Researcher: The target is a putative SUA5 translation factor from Betaproteobacteria, possibly a single domain of it. The site spans loops, strands and helices, and the binder is a nanobody, numbered sequentially along its chain.

Target: MSGSLAAHYAPTTPLRLVAPAQLADVVDALQQAGRRCAVVCRSPLPQAVSPHALRKLPDDPRGYARALYRALRELDHSAADLIVVEDVPVTPSWAAVTDRLRRSAAGAQATGLRDG

Starting nanobody: EVKLVESGGGLVQPGGSLRLSCAASGSSSSLLFMGWYRQTPGKQRDLVADISIKGSTRYGDSVKGRFTISRDNTKNTVYLQMNSLKPEDTAVYYCYGLTLDLSRYWGQGTQVTVSS

Predicted structure:
């Protein structure tokens, strides 16, 4: 019943997609700037990188898709300033996840505009 | 490019109030944070207050309880209500913005002078 009309979740917390190679640096920069960063990842983070909240999701498309919106909802309630999501592979098997992530990021960016 | 334009500075007696405004224009990128830093001659810029796009606030210790930051996301404008002003609040106040891609922007600064 995640029907075509409302098939995606957009958190109220701003959400940014980040390439896997840049994830640790982006999270570290945000934490050093005193910002509370919530992270969704598949890859482990270096021990020196300590985000405000973290959800590590399964490394397969079906498992990731099943867990994604619950993870985003939980992080949206974590008092984070920003949700940072590690990009998933750009392959056909991940296409549905990629679409969901891009929609979630676009919806979260629009949140500030809805305050009026 | 994001442009930040401050207004509302000036001369005020101790115990008085001022309201600063800062409007952001330019790029369509959302500002993850907007806020205010202040600087006295010979010192580094110190955080006065900032506010996330979601409304989460932070205040410098010396202004907590006296200053209130607020934000109108539909106007891309941040406000600083400064009450119970003291001579030590005298400084140049700089509007600050941080985009989702972590680019930092500063306004030109507005002078606040608290003097009898």
């Amino acid at each position: 019943m995640s029907g075509s009309l409302a098939a995606h979740y957009a958190p109220t917390t701003p959400l940014r997609l980040v390439a896997p190679a840049q994830l640790a640096d982006v999270v570290d920069a945000l934490q050093q700037a005193g910002r509370r960063c919530a992270v969704v990842c598949r890859s482990p983070l270096p021990q020196a990188v300590s985000p405000h909240a973290l959800r590590k999701l399964p490394d397969d498309p079906r498992g990731y898709a099943r867990a994604l919106y619950r993870a985003l909802r939980e992080l949206d309630h974590s008092a984070a300033d920003l949700i940072v999501v590690e990009d998933v592979p750009v392959t056909p098997s991940w296409a549905a996840v990629t679409d969901r992530l891009r929609r979630s990021a676009a919806g979260a960016q629009a949140t500030g505009l809805r305050d009026g | 490019e994001v442009k930040l334009v401050e207004s509302g500075g000036g001369l005020v007696q101790p115990g008085g109030s001022l309201r600063l405004s800062c409007a952001a224009s330019g790029s369509s990128s959302s500002l993850l944070f907007m806020g205010w830093y202040r600087q006295t001659p010979g010192k580094q810029r110190d955080l006065v207050a900032d506010i996330s796009i979601k409304g989460s606030t932070r205040y410098g210790d010396s202004v907590k309880g006296r200053f209130t930051i607020s934000r109108d996301n539909t106007k891309n404008t941040v406000y600083l209500q400064m009450n119970s002003l003291k001579p030590e609040d005298t400084a140049v106040y700089y509007c600050y913005g941080l985009t989702l891609d972590l680019s930092r922007y500063w306004g030109q600064g507005t002078q606040v002078t608290v003097s009898s």

Modeller: Every structure and outcome here is a prediction, with no affinity measurement behind it. Initially, CDR1 and CDR2 meet the target around Pro14, Arg35 and Asp81, while CDR3 reaches its Arg16 and Leu30.

Researcher: The first trial mutates the binder's lysine 54 to arginine. This CDR2 lysine lies against target Thr12 and hydrogen-bonds to Thr13. Does that weaken the interaction?

Modeller: Yes, the predicted interaction weakens, and no reliable pose emerges. The charge is conserved, and the contacts don't explain the loss. The starting design remains the incumbent, our best so far.

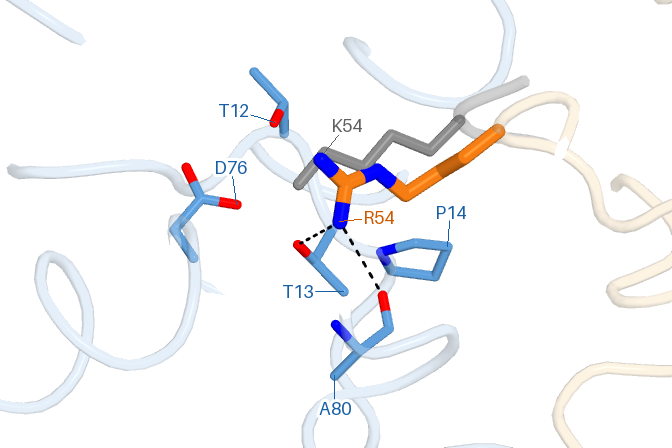
Lysine 54 to arginine near target Thr12, Thr13 and Pro14, with the old side chain gray, the new one orange and target residues blue. Each close-up shows one of several predicted models, with close polar atoms joined by dashes; a bond that most other predictions lack is treated as absent in the text.

Researcher: In CDR1, Phe33 rests on target Arg35 and Asp81. Is phenylalanine 33 to glutamate bad news for binding?

Modeller: Yes, predicted binding suffers, with no dependable pose. Glutamate removes a broad ring and may put negative charge beside target Asp81.

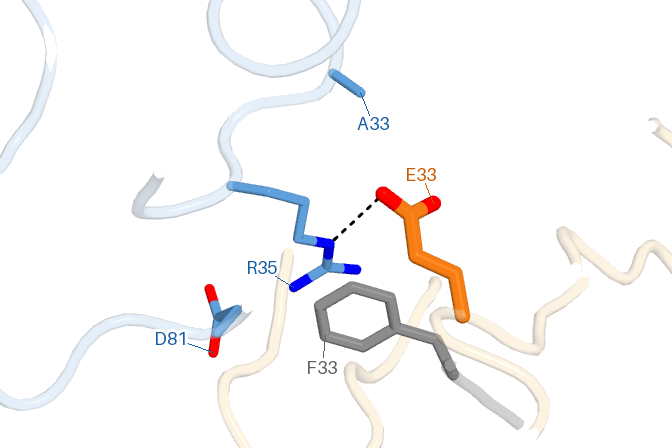
Phenylalanine 33 to glutamate, with target Ala33, Arg35 and Asp81.

Researcher: CDR1's Ser30 just grazes target Gln109. Is binding diminished with serine 30 to glycine?

Modeller: No, predicted binding is about the same, so the incumbent stays. Glycine brushes target Leu113, and binder Arg58 loses its hydrogen bond to the target's Gly34 backbone. Position 30 seems peripheral.

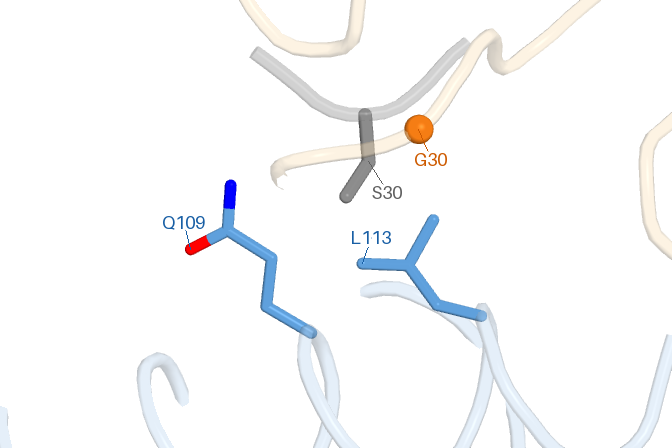
Serine 30 to glycine, with target Gln109 and Leu113.

Researcher: Explain what phenylalanine 33 to histidine does, replacing the ring on target Arg35 and Asp81.

Modeller: It impairs predicted binding and leaves the pose uncertain. A smaller, more polar ring probably covers that patch less well.

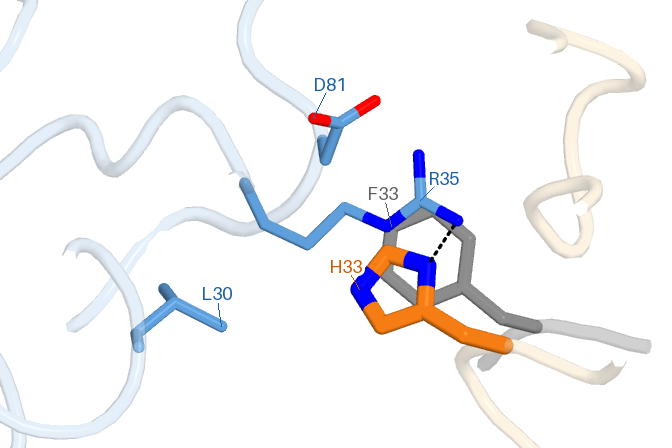
Phenylalanine 33 to histidine, with target Leu30, Arg35 and Asp81.

Researcher: Now phenylalanine 33 to tryptophan together with lysine 54 to arginine, changing the contacts with target Arg35 and Asp81, and with Thr12 and Thr13. Is this a gain-of-binding variant?

Modeller: Yes, it gains predicted binding and becomes the incumbent. The pose shifts. Trp33 keeps the old ring's partners and adds target Leu30. Arg54 hydrogen-bonds to both threonines and the backbone of target Asp76 and Ala80. Binder Ser52 now bonds to target Asp81, and binder Arg58 to the target's Ala33 backbone. Arginine alone did worse, so I suspect the larger ring, though this trial cannot separate them.

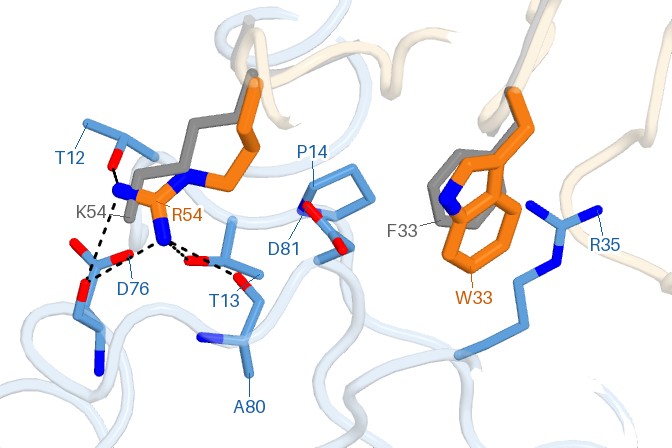
Phenylalanine 33 to tryptophan and lysine 54 to arginine, with target Thr13, Pro14, Arg35 and Asp81.

Researcher: In CDR2, Asp50 forms a salt bridge with target Arg35, and Ser56 hydrogen-bonds to target Asp81. Does aspartate 50 to asparagine plus serine 56 to glutamate weaken the interaction?

Modeller: Yes, sharply in the prediction, with no credible pose. One mutation removes the arginine's countercharge and the other places an acid near an acid. Either could be responsible.

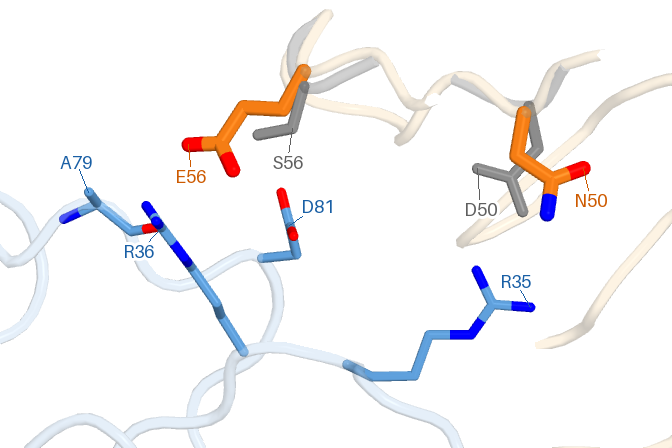
Aspartate 50 to asparagine and serine 56 to glutamate, with target Arg35, Arg36 and Asp81.

Researcher: Is serine 56 to asparagine bad news for binding, given that serine's bond to target Asp81?

Modeller: No, the prediction is neutral, and we keep serine. Asparagine still bonds to Asp81 and adds the target's Ala79 backbone, while binder Arg54 loses touch with target Pro14. Either hydrogen-bond donor apparently serves.

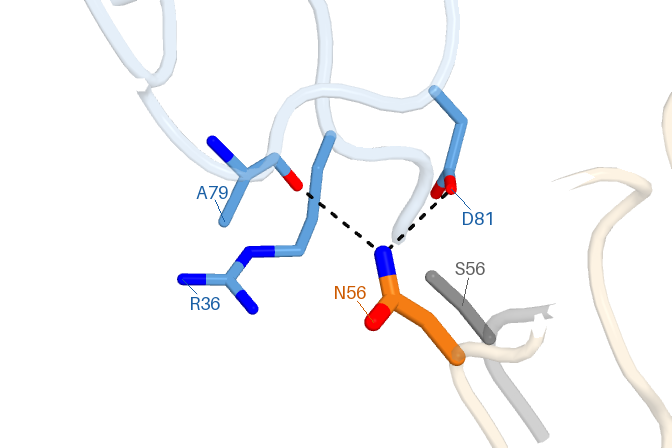
Serine 56 to asparagine, with target Arg36, Ala79 and Asp81.

Researcher: CDR3's Leu100 sits against target Arg16. Is binding diminished with leucine 100 to tyrosine?

Modeller: Yes, predicted binding is greatly diminished, and no pose is trustworthy. The longer, rigid ring may not fit where leucine does.

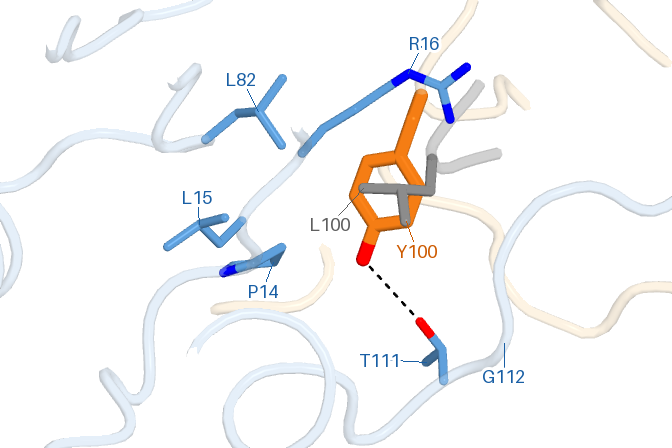
Leucine 100 to tyrosine, with target Pro14, Leu15, Arg16 and Leu82.

Researcher: Explain what serine 56 to alanine does at the hydrogen bond to target Asp81.

Modeller: It severely impairs predicted binding, leaving no reliable pose. Alanine lacks only the hydroxyl, and asparagine is tolerated, so the donor seems to be what matters.

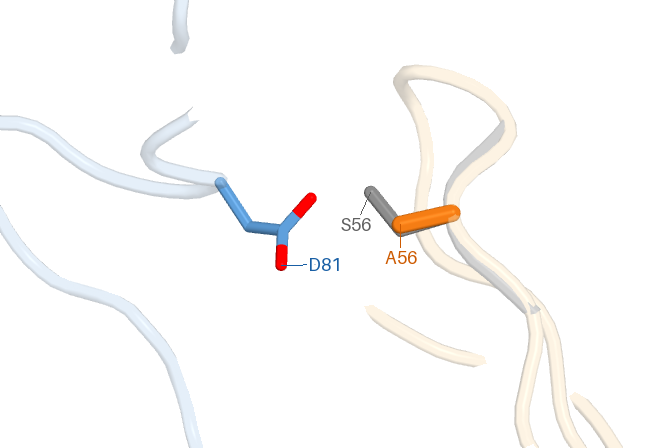
Serine 56 to alanine, with target Asp81.

Researcher: The incumbent's Arg54 touches target Pro14 and bonds to Thr12, Thr13 and the Asp76 and Ala80 backbone. Is arginine 54 to lysine a gain-of-binding variant?

Modeller: Yes, predicted binding gains, giving a new incumbent. Lysine retains the bonds to Thr13 and Ala80 and lies against target Asp81, while binder Ser30 leaves target Leu113. Fewer hydrogen bonds don't explain a gain, though the slimmer cation may fit better. Tryptophan 33 is now the only change from the start, so it earns the credit for the earlier improvement.

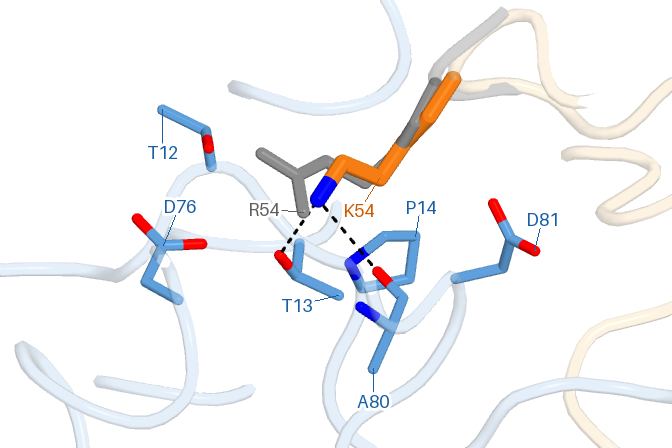
Arginine 54 to lysine, with target Thr13, Pro14, Ala80 and Asp81.

Researcher: That lysine nestles among target Thr13, Pro14, Ala80 and Asp81. Does lysine 54 to tyrosine weaken the interaction?

Modeller: Yes, the predicted interaction weakens greatly. The binder adopts a different pose, with tyrosine against target Asp25, Asp28 and Ala29. A neutral ring probably cannot replace a flexible cation among backbone oxygens.

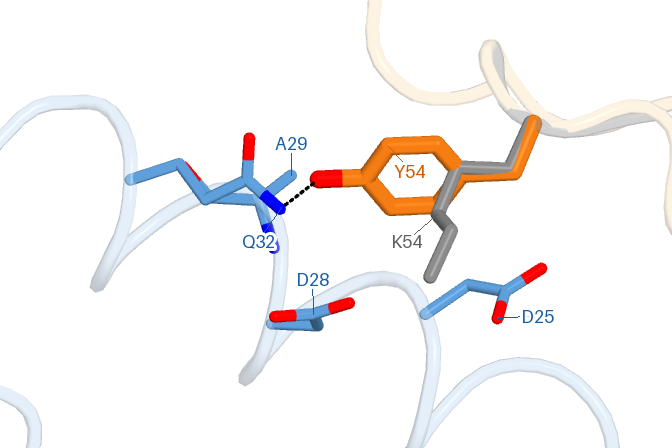
Lysine 54 to tyrosine, with target Asp25, Asp28 and Ala29.

Researcher: CDR3's Leu98 leans on target Arg35. Is leucine 98 to isoleucine bad news for binding?

Modeller: No, good news: predicted binding rises, and this becomes the incumbent. Isoleucine only skims Arg35, so the contacts don't account for it. Its branching near the backbone might steady the loop.

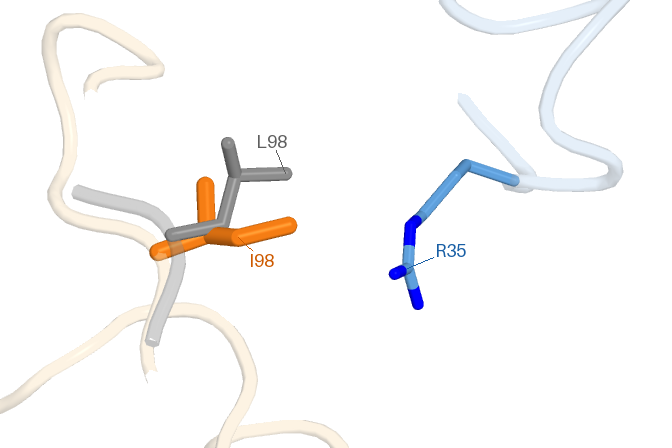
Leucine 98 to isoleucine, with target Arg35.

Researcher: Ser56 now hydrogen-bonds to both target Arg36 and Asp81. Is binding diminished with serine 56 to asparagine in this background?

Modeller: No, predicted binding is about level, and serine stays. Asparagine trades Arg36 for the target's Ala79 backbone and keeps Asp81, which again looks like the important partner.

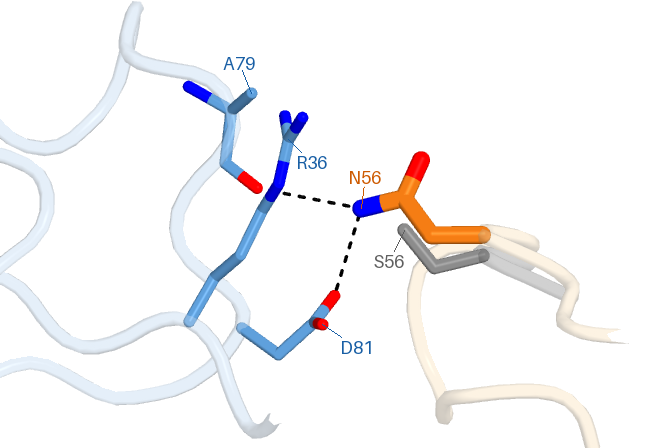
Serine 56 to asparagine, with target Arg36, Ala79 and Asp81.

Researcher: CDR1's Leu32 contacts target Pro14 and Leu82. Explain what leucine 32 to isoleucine does.

Modeller: It enhances predicted binding and is carried forward. Isoleucine keeps Pro14, while the neighbouring binder Trp33 takes over Leu82. The change in shape may let that ring settle more fully.

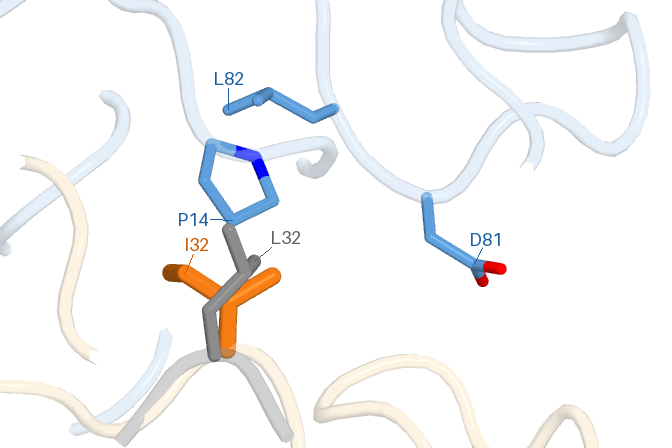
Leucine 32 to isoleucine, with target Pro14, Asp81 and Leu82.

Researcher: Binder Asp50 still pairs with target Arg35. Is aspartate 50 to serine a gain-of-binding variant?

Modeller: No, it loses heavily in the prediction, with no convincing pose. A short, neutral hydroxyl presumably cannot stand in for the salt bridge.

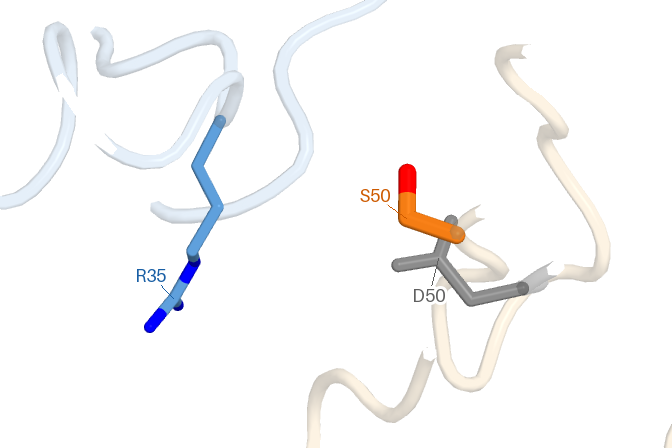
Aspartate 50 to serine, with target Arg35.

Researcher: Does aspartate 50 to leucine, at that same bridge to target Arg35, weaken the interaction?

Modeller: Yes, the predicted interaction is far weaker and the pose unresolved. Leucine is roughly aspartate's shape but nonpolar. Every variant lacking this acid does badly, which points to its charge.

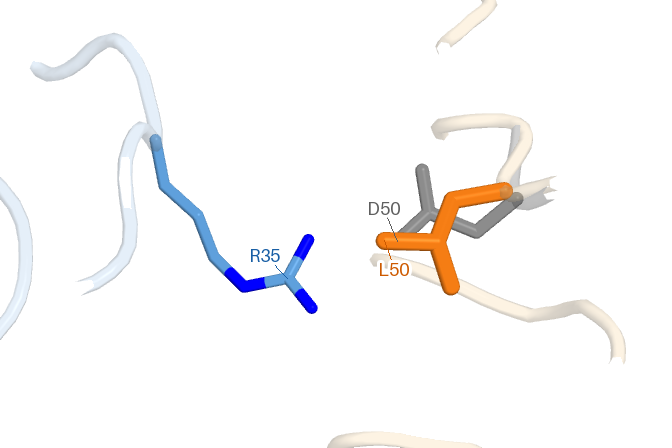
Aspartate 50 to leucine, with target Arg35.

Researcher: Binder Trp33 covers target Leu30, Arg35, Asp81 and Leu82. Is tryptophan 33 to leucine bad news for binding?

Modeller: Yes, predicted binding suffers badly, and no pose is dependable. Hydrophobicity alone seems insufficient, since leucine lacks the broad, flat face to span this patch.

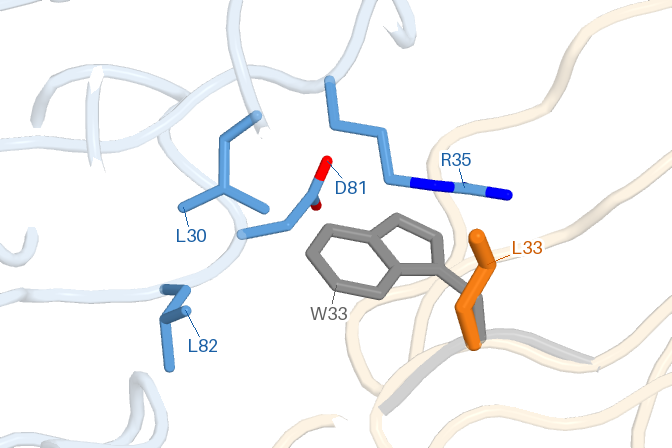
Tryptophan 33 to leucine, with target Leu30, Arg35, Asp81 and Leu82.

Researcher: Which design is best overall?

Modeller: The one carrying leucine 32 to isoleucine, phenylalanine 33 to tryptophan and leucine 98 to isoleucine. It is predicted to bind far better than the start, with a confidently modelled interface.

Final nanobody: EVKLVESGGGLVQPGGSLRLSCAASGSSSSLIWMGWYRQTPGKQRDLVADISIKGSTRYGDSVKGRFTISRDNTKNTVYLQMNSLKPEDTAVYYCYGITLDLSRYWGQGTQVTVSS

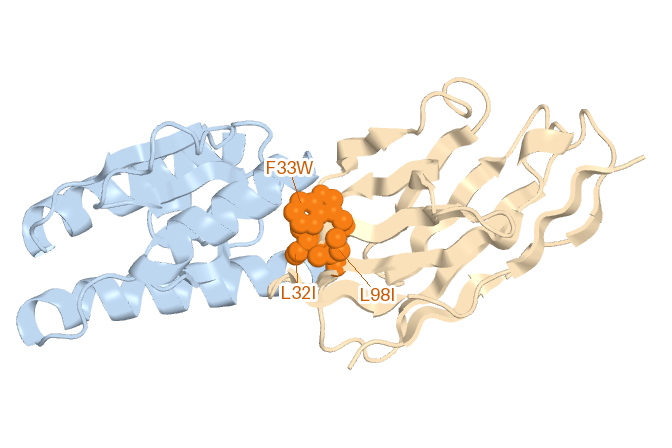
The final complex, with the target pale blue, the binder pale orange and side chains that differ from the start as orange spheres.

Researcher: What does this target want from a binder?

Modeller: The predictions favor a large aromatic at binder position 33, with tryptophan the best tried, spanning target Leu30, Arg35, Asp81 and Leu82. They favor aspartate at 50 to pair with target Arg35, a neutral donor such as serine or asparagine at 56 for target Asp81, and lysine at 54 for target Thr13 and nearby backbone oxygens. Around that core, they prefer isoleucine at 32, against target Pro14, and at 98, with leucine kept at 100 against target Arg16. They argue against shrinking the ring at 33, neutralizing 50, removing the donor at 56, or putting tyrosine at 54 or 100.